# An antibody against a charged face of NO66

The site on the JmjC domain of Drosophila willistoni NO66, a bifunctional lysine-specific demethylase and histidyl-hydroxylase, posed a problem of mixed charge. Acidic and basic side chains lay close together on its strands and loops, so a binder group drawn to one could be repelled by its neighbor. The structures and binding effects described here are computed estimates that only experiments could confirm.

Target sequence: CSIRILNPSTYLPGLRTMCSLMQEFFHCLVGANVYLTPPNSQGFAPHFDDIEAFVLQVEGRKRWRLYMPLQPSDVLARESSGNYTPDQLGEPIFDEVLKPGDVLYFPRGTVHQAITEKKHHSLHITLSVYQQQAYANLLEKLMPMV

Starting antibody Fv: VH: QVQLQESGPGLVKPSETLSLTCTVSGFSISIYAWHWVRQAPGKGLEWLGVIIRGREPEYNTPFTSRLTISVDTSKNQFSLKLSSVTAADTAVYYCARGQTSFATHWGQGTLVTVSS VL: EIVLTQSPDFQSVTPKEKVTITCRASQSIYESLHWYQQKPDQSPKLLIKHADELASGIPSRFSGSGSGTDFTLTINSLEAEDAATYYCQQSVSRQWTFGQGTKLEIK

Co-folded model of the target and the binder:
């Protein structure tokens, strides 16, 4: 199990600045959570969420697996899933260990799971970008300006 | 069902460029990592490099001056060029699909002999 | 460069016996160690990823263990089709290296 620290940007000025810049860029709310996962642990069962995620690996190592959405309606999902069992999942489209300094992005509806190695913990920050139907349109208009 | 097939000349003269193409069928080359690995006759496996769509290829250090890996997404192919070859470059060359950490699907391999 | 040394180089074994192959890394590679099987005149086939996770379609008689520098591939009840050369591979850096190989023959 992972330990989640809520509202870390209150206490971490660098993180606060990053979230503020991302909110200006995307024109939507950006939240942050810190996750501390002990060694030899599965943080969460495989599932998908209804938010965009940027995983910032800070300390230790964590292995992430991502899977294609199981149904077309799960693409860019507006609600989170329940938990999946391994039998329900095919071959991962991503199966890599994140190391300090690595960033992983996946859109909402992406089934994901992460685990720690037997002898190494993980500390990562997840930046959540809440995006409604207009996210892609807004990003298209902003990308030429950046 | 993913299939990978290496193609190219089986014989290359010393000092020339070895050129191989891996044709991928049953899956888009735009996802996963795509590797080249070789095996000299009677010897072990040697990783040459990897390419991921949209990123610069990464090469095994001894080969950085001689090796080019490229991708052609319109043909669903990725390629290997190894310049200034010698007899030491004689090997079976494999293309493979996987992650940056390991390879899950391999071509049949093609023998390339470097000889006068 | 991270060097992987396998032991033994060669082993002749009887069917149904337990076989153990080791792979030692010159520095810690965490759990980023993978195992491949290569039968004569065939392409390599992934057996184990991340030290102990069985690859898709691989029989349960194969298992892996280890972390850090010392790793083991085990075949619990050897079958005739398991005659092959086995390679370990590290990926802690993106510069993959392979062990020299362990050839198994059936008596």
């Amino acid at each position: 199990c992972s330990i989640r620290i809520l509202n870390p940007s209150t206490y971490l000025p660098g993180l606060r600045t990053m979230c503020s810049l991302m909110q200006e860029f995307f024109h939507c709310l950006v939240g942050a959570n810190v996750y501390l996962t002990p060694p030899n642990s599965q943080g969460f069962a495989p599932h998908f969420d209804d938010i965009e995620a940027f995983v910032l690996q800070v300390e230790g190592r964590k292995r992430w697996r991502l899977y294609m959405p199981l149904q077309p309606s799960d693409v860019l999902a507006r609600e989170s899933s329940g938990n999946y069992t391994p039998d329900q999942l095919g071959e991962p489209i991503f199966d890599e260990v994140l190391k300090p300094g690595d960033v992983l992005y996946f859109p909402r509806g992406t089934v994901h799971q992460a685990i720690t190695e037997k002898k190494h913990h993980s500390l990562h920050i997840t930046l959540s970008v809440y995006q409604q139907q207009a996210y892609a349109n807004l990003l298209e208009k902003l990308m030429p300006m950046v | 069902q993913v299939q990978l097939q290496e193609s190219g000349p089986g014989l290359v003269k010393p000092s020339e460029t070895l050129s191989l193409t891996c044709t991928v069928s049953g899956f888009s080359i735009s996802i996963y990592a795509w590797h080249w690995v070789r095996q000299a006759p009677g010897k072990g496996l040697e990783w040459l490099g990897v390419i991921i769509r949209g990123r610069e290829p990464e090469y095994n250090t001894p080969f950085t001056s001689r090796l080019t890996i490229s991708v052609d997404t319109s043909k669903n192919q990725f390629s290997l060029k190894l310049s200034s070859v010698t007899a030491a470059d004689t090997a079976v060359y494999y293309c493979a699909r996987g992650q940056t950490s390991f390879a899950t699907h391999w071509g049949q391999g093609t023998l390339v002999t470097v000889s006068s | 460069e991270i060097v992987l040394t396998q032991s033994p180089d060669f082993q002749s074994v009887t069917p149904k016996e337990k076989v153990t192959i080791t792979c030692r890394a010159s520095q810690s590679i965490y759990e980023s160690l993978h195992w491949y099987q290569q039968k004569p005149d065939q392409s390599p086939k992934l057996l184990i990823k991340h030290a102990d996770e069985l690859a898709s379609g691989i029989p349960s008689r194969f298992s892996g263990s280890g972390s850090g520098t010392d790793f083991t591939l085990t075949i619990n009840s050897l079958e005739a089709e398991d005659a092959a050369t086995y390679y370990c591979q590290q990926s802690v850096s993106r510069q993959w290296t392979f062990g020299q190989g362990t050839k198994l023959e059936i008596k």

Heavy- and light-chain residues carry the prefixes H: and L:, and target residues carry none. Numbering is sequential along each chain. Each mutant was made from, and compared with, the working design, meaning the best variant up to that point.

## CDR-H3 and the light chain's polar contacts

H:R97K changed an arginine at the base of CDR-H3 that formed a salt bridge with target E91. The swap was predicted to be harmless, but brought no gain and was not kept. Lysine made the same bridge, suggesting that either cation could serve.

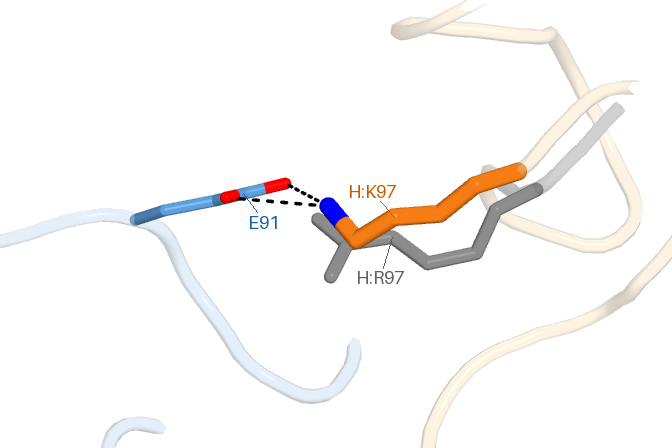
H:R97K beside target E91, with the old side chain gray, the new one orange and target residues blue. Throughout, dashed lines are the polar contacts of just the one model drawn; only those that persist from model to model count as bonds in the text.

In CDR-L2, L:D52Q neutralized an aspartate that paired with K118. This was predicted to be slightly harmful. Glutamine still hydrogen-bonded to the lysine, but the salt bridge from L:E31 also disappeared, so the cost probably came from leaving K118 without either ionic partner.

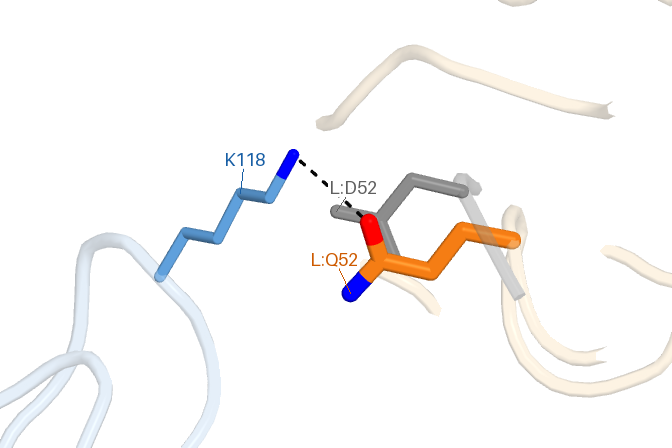
L:D52Q with target K118.

H:Q99N shortened a CDR-H3 side chain that lay against F94 and D95 and hydrogen-bonded to the D95 backbone. The prediction was essentially unchanged. Asparagine kept that bond but lost the packing, perhaps offset by new hydrogen bonds elsewhere to D95 and E91.

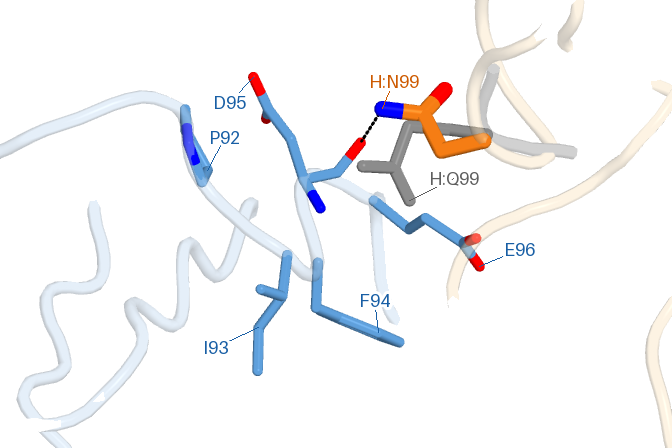
H:Q99N along target P92, I93, F94, D95 and E96.

L:S32E replaced a small CDR-L1 residue that hydrogen-bonded to R61. The mutant was predicted to be harmful. Glutamate bridged to both R61 and K99 and touched V97, but it also came close to E117. Repulsion there, or the added bulk, may have outweighed the new ion pairs.

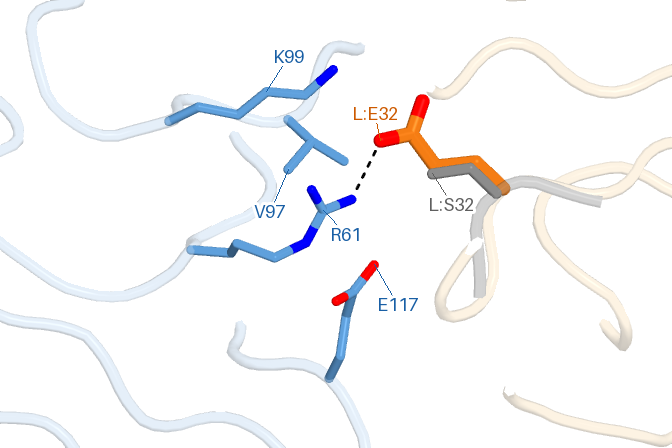
L:S32E among target R61, V97, K99 and E117.

In CDR-L3, L:V92Q changed a valine that engaged K99 only through its backbone. This one was predicted to be harmless. Glutamine preserved that hydrogen bond and added one to R61, apparently worth too little to displace the starting design.

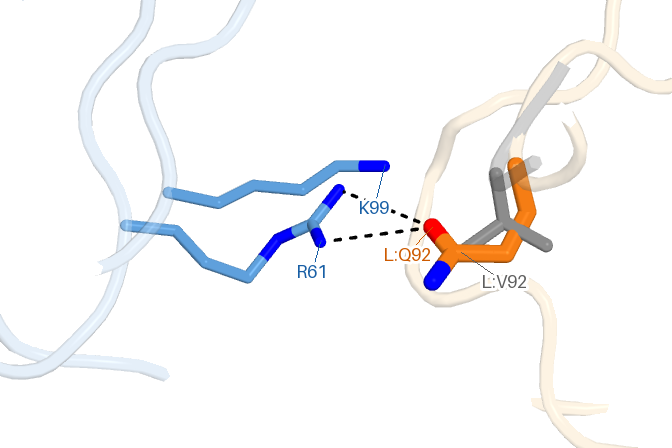
L:V92Q near target R61 and K99.

H:R97Y/L:E31F put aromatic rings at two charged positions. The arginine had paired with E91, while the glutamate, despite lying against E117, had held K118 by a salt bridge and a hydrogen bond to its backbone. The pair was predicted to be severely harmful. The antibody could not be placed reliably on the target, so there were no new contacts to interpret, and neither swap could be blamed alone.

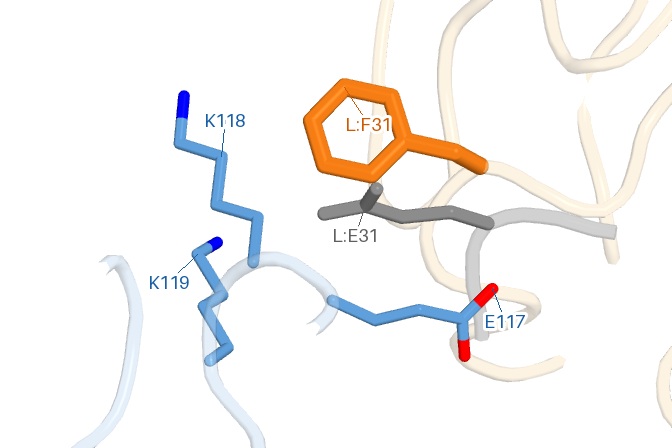
The L:E31F swap with target E117, K118 and K119.

## The heavy-chain loops and their surroundings

H:S30N/H:F102Y combined a swap at a CDR-H1 serine that had no stable target contact with one at a CDR-H3 phenylalanine resting against D95. Together they were predicted to be helpful, and this mutant became the working design. Tyrosine kept the packing and added a hydrogen bond to D95, although L:K49 lost its bridge to that aspartate. H:N30 found no partner. A hydroxyl donating to a carboxylate offered a plausible explanation, but the swaps were not tested separately.

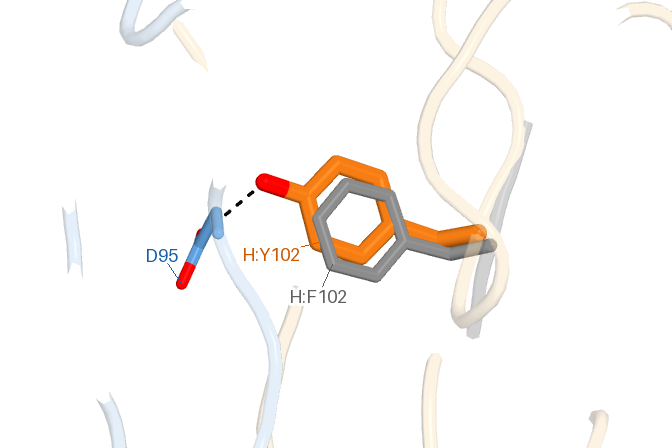
The H:F102Y swap against target D95.

H:N30S/H:I31D restored the serine at the noncontacting position and replaced an isoleucine that now leaned on I93. The combination was predicted to be slightly harmful. Neither new residue held a contact, and the loss of hydrophobic packing on I93 may have cost more than H:R55 gained at M145 and V146.

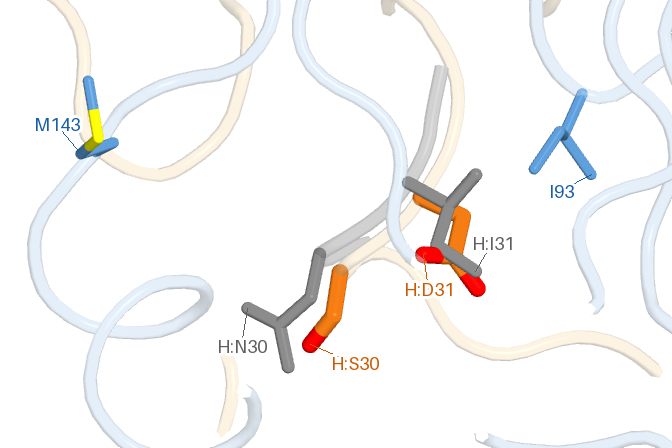
H:N30S/H:I31D with target I93 and M143.

H:N30S/L:R94Q paired the same reversion with a CDR-L3 swap, at two residues lacking steady target contacts. It was predicted to be harmless, and was not carried forward. Both replacements stayed unengaged. H:N30 thus looked dispensable, which pointed indirectly to H:F102Y for the earlier gain and H:I31D for the loss.

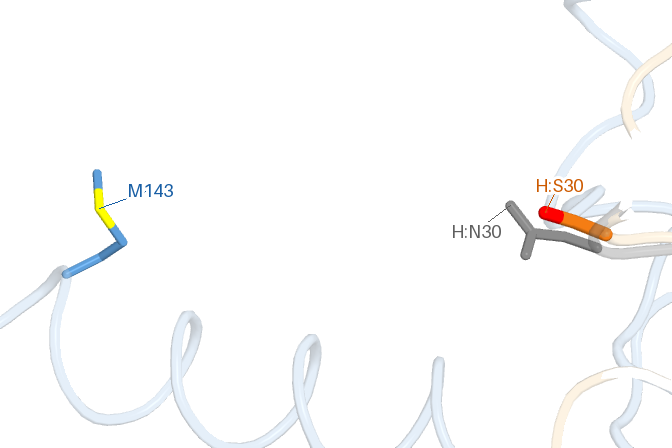
The H:N30S swap with target M143.

## CDR-L3

L:V92E introduced an acid in place of the valine whose backbone bonded to K99. The swap was predicted to be helpful and joined the working design. Glutamate retained the backbone bond and formed salt bridges with R61 and K99, while L:S32 let go of R61. Since the similarly sized glutamine had made no difference, charge was the likely reason. Glutamate at L:32 had reached the same two partners, but with E117 close by.

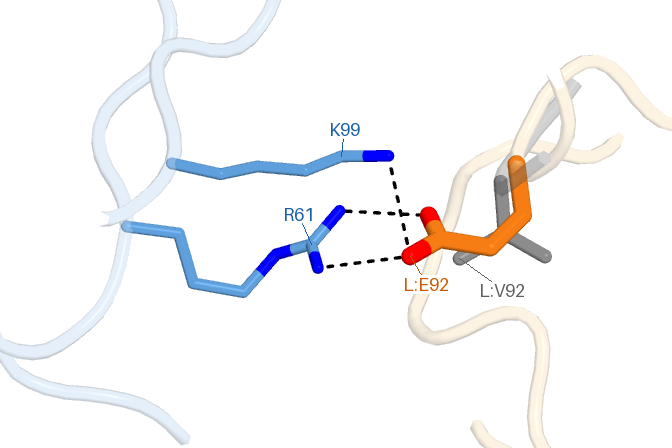
L:V92E with target R61 and K99.

Next door, L:S91F put a large ring where serine had made no consistent contact. The predicted effect was neutral. Phenylalanine only grazed E96, presumably burying too little surface to matter.

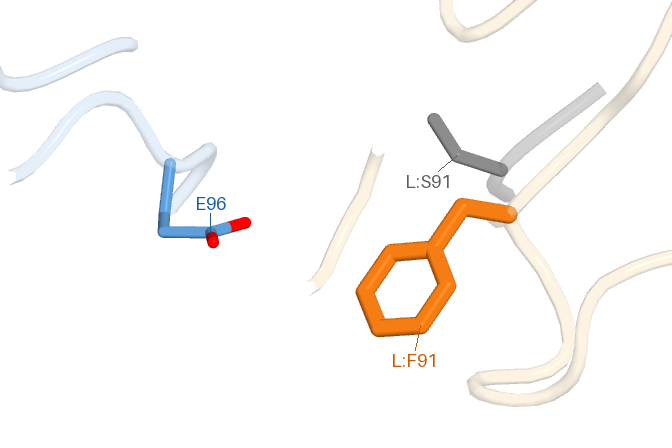
L:S91F near target E96.

## Around the target segment from E91 to V97

H:R97N removed the positive charge that paired with E91. It was predicted to be harmless. Asparagine made no lasting contact, so that salt bridge seemed to contribute little, as often happens when water competes for an ion pair.

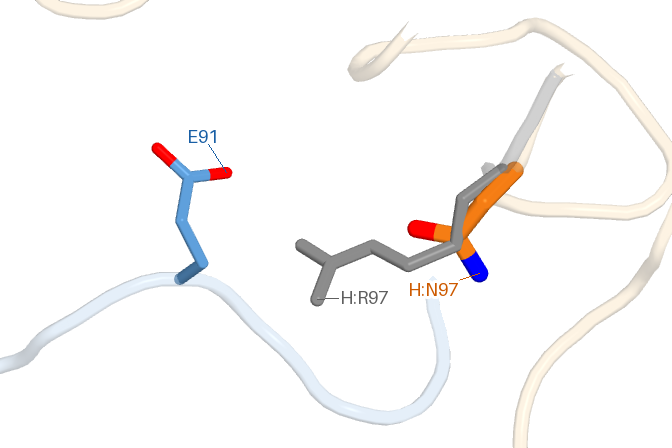
H:R97N beside target E91.

H:W34L trimmed a CDR-H1 tryptophan with no steady hold on the target. Again the prediction hardly moved. Leucine made no contact either, consistent with a position outside the binding surface.

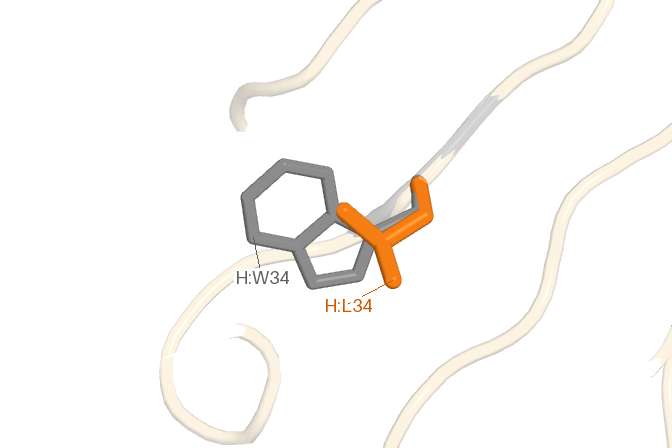
H:W34L, with no target residue close enough to be drawn.

In CDR-L2, L:H50Y exchanged a histidine lying against R63 for a larger ring. This too was predicted to be harmless. Tyrosine stayed on R63, reached V97 and hydrogen-bonded to the D95 backbone, while H:T100 lost its packing against E96. The contacts did not clearly explain why no gain followed.

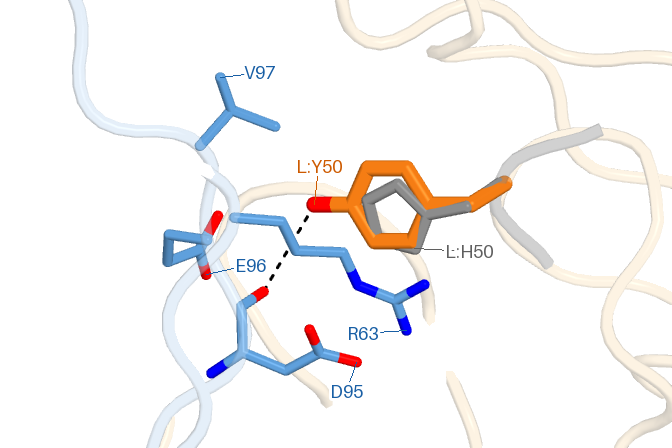
L:H50Y among target R63, D95, E96 and V97.

H:Y32W enlarged the CDR-H1 aromatic that sat against E91 and I93. The change was predicted to be slightly harmful. Tryptophan added packing against P92, but H:T100 and H:S101 each lost a hydrogen bond to E96, as though the bigger ring had shifted CDR-H3.

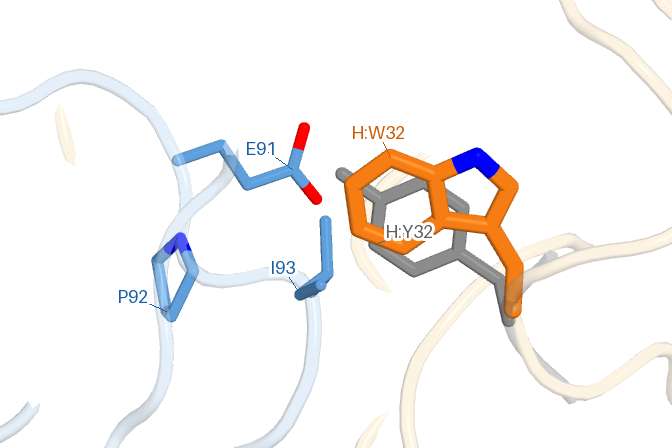
H:Y32W against target E91, P92 and I93.

H:A33N added an amide where alanine had no regular partner. It was predicted to be harmless, and the working design again stood. Asparagine merely brushed E96, probably too lightly to help.

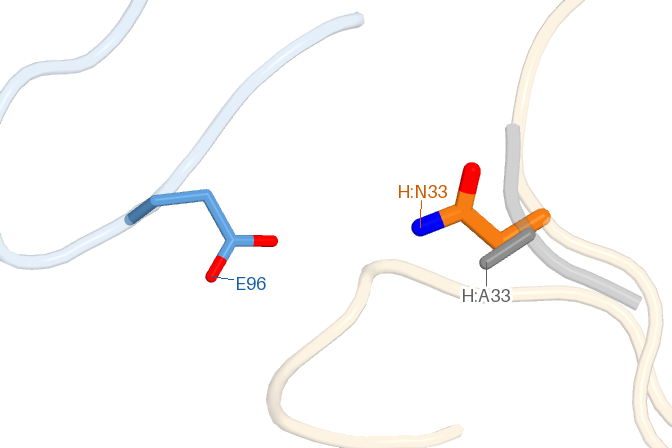
H:A33N near target E96.

H:T100Q lengthened a CDR-H3 threonine that packed against E96 and hydrogen-bonded to it through both side chain and backbone. The swap was predicted to be slightly helpful and was kept. Glutamine retained only the backbone bond, while H:S101 gained a backbone bond of its own to E96. The loop may have settled better around the carboxylate, though the contacts only partly explained the result.

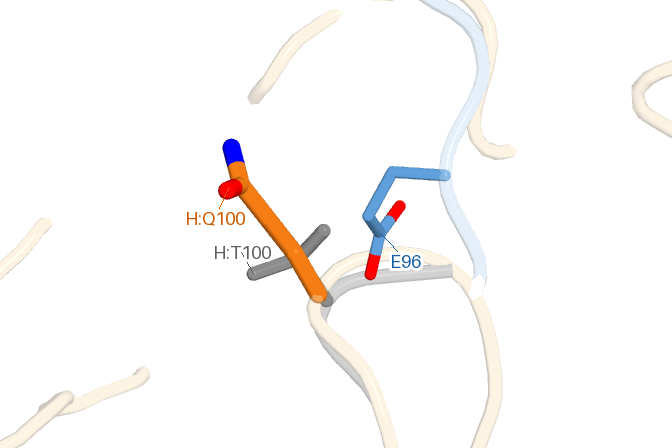
H:T100Q beside target E96.

## The interface as a whole

The best design was H:S30N/H:T100Q/H:F102Y/L:V92E. It was predicted to be far better than the start, with moderate confidence in the modelled interface.

Final sequence: VH: QVQLQESGPGLVKPSETLSLTCTVSGFSINIYAWHWVRQAPGKGLEWLGVIIRGREPEYNTPFTSRLTISVDTSKNQFSLKLSSVTAADTAVYYCARGQQSYATHWGQGTLVTVSS VL: EIVLTQSPDFQSVTPKEKVTITCRASQSIYESLHWYQQKPDQSPKLLIKHADELASGIPSRFSGSGSGTDFTLTINSLEAEDAATYYCQQSESRQWTFGQGTKLEIK

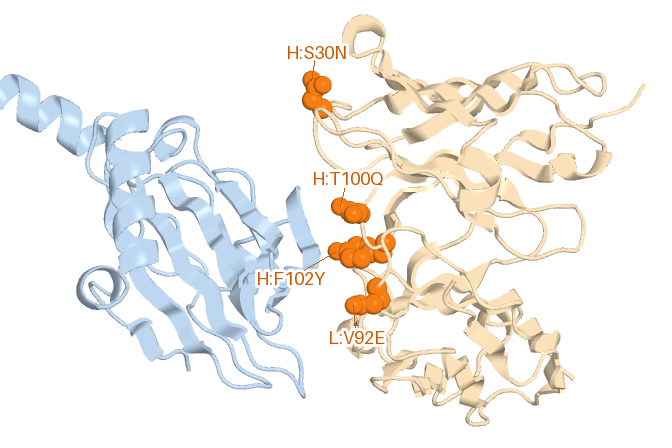
The final complex, with the target pale blue, the binder pale orange and side chains that differ from the start as orange spheres.

On the heavy chain, the predictions favored neutral hydrogen-bond donors facing the target's acidic strand. H:Q99 and H:Y102 held D95, while H:S101 and the backbone of H:Q100 held E96. Beside them, I93 appeared to suit a hydrophobic residue at H:31, and tyrosine was preferred to tryptophan at H:32. A positive charge at H:97 was optional.

On the light chain, they favored acids facing the target's basic residues, with L:E92 at R61 and K99, and L:D52 at K118. L:E31 also paired with K118, and L:E53 with R63 and R65, though neither was tested alone. The predictions argued against an acid at L:32 near E117, against neutralizing L:D52, probably against an acid at H:31, and most strongly against aromatics at H:97 and L:31 together.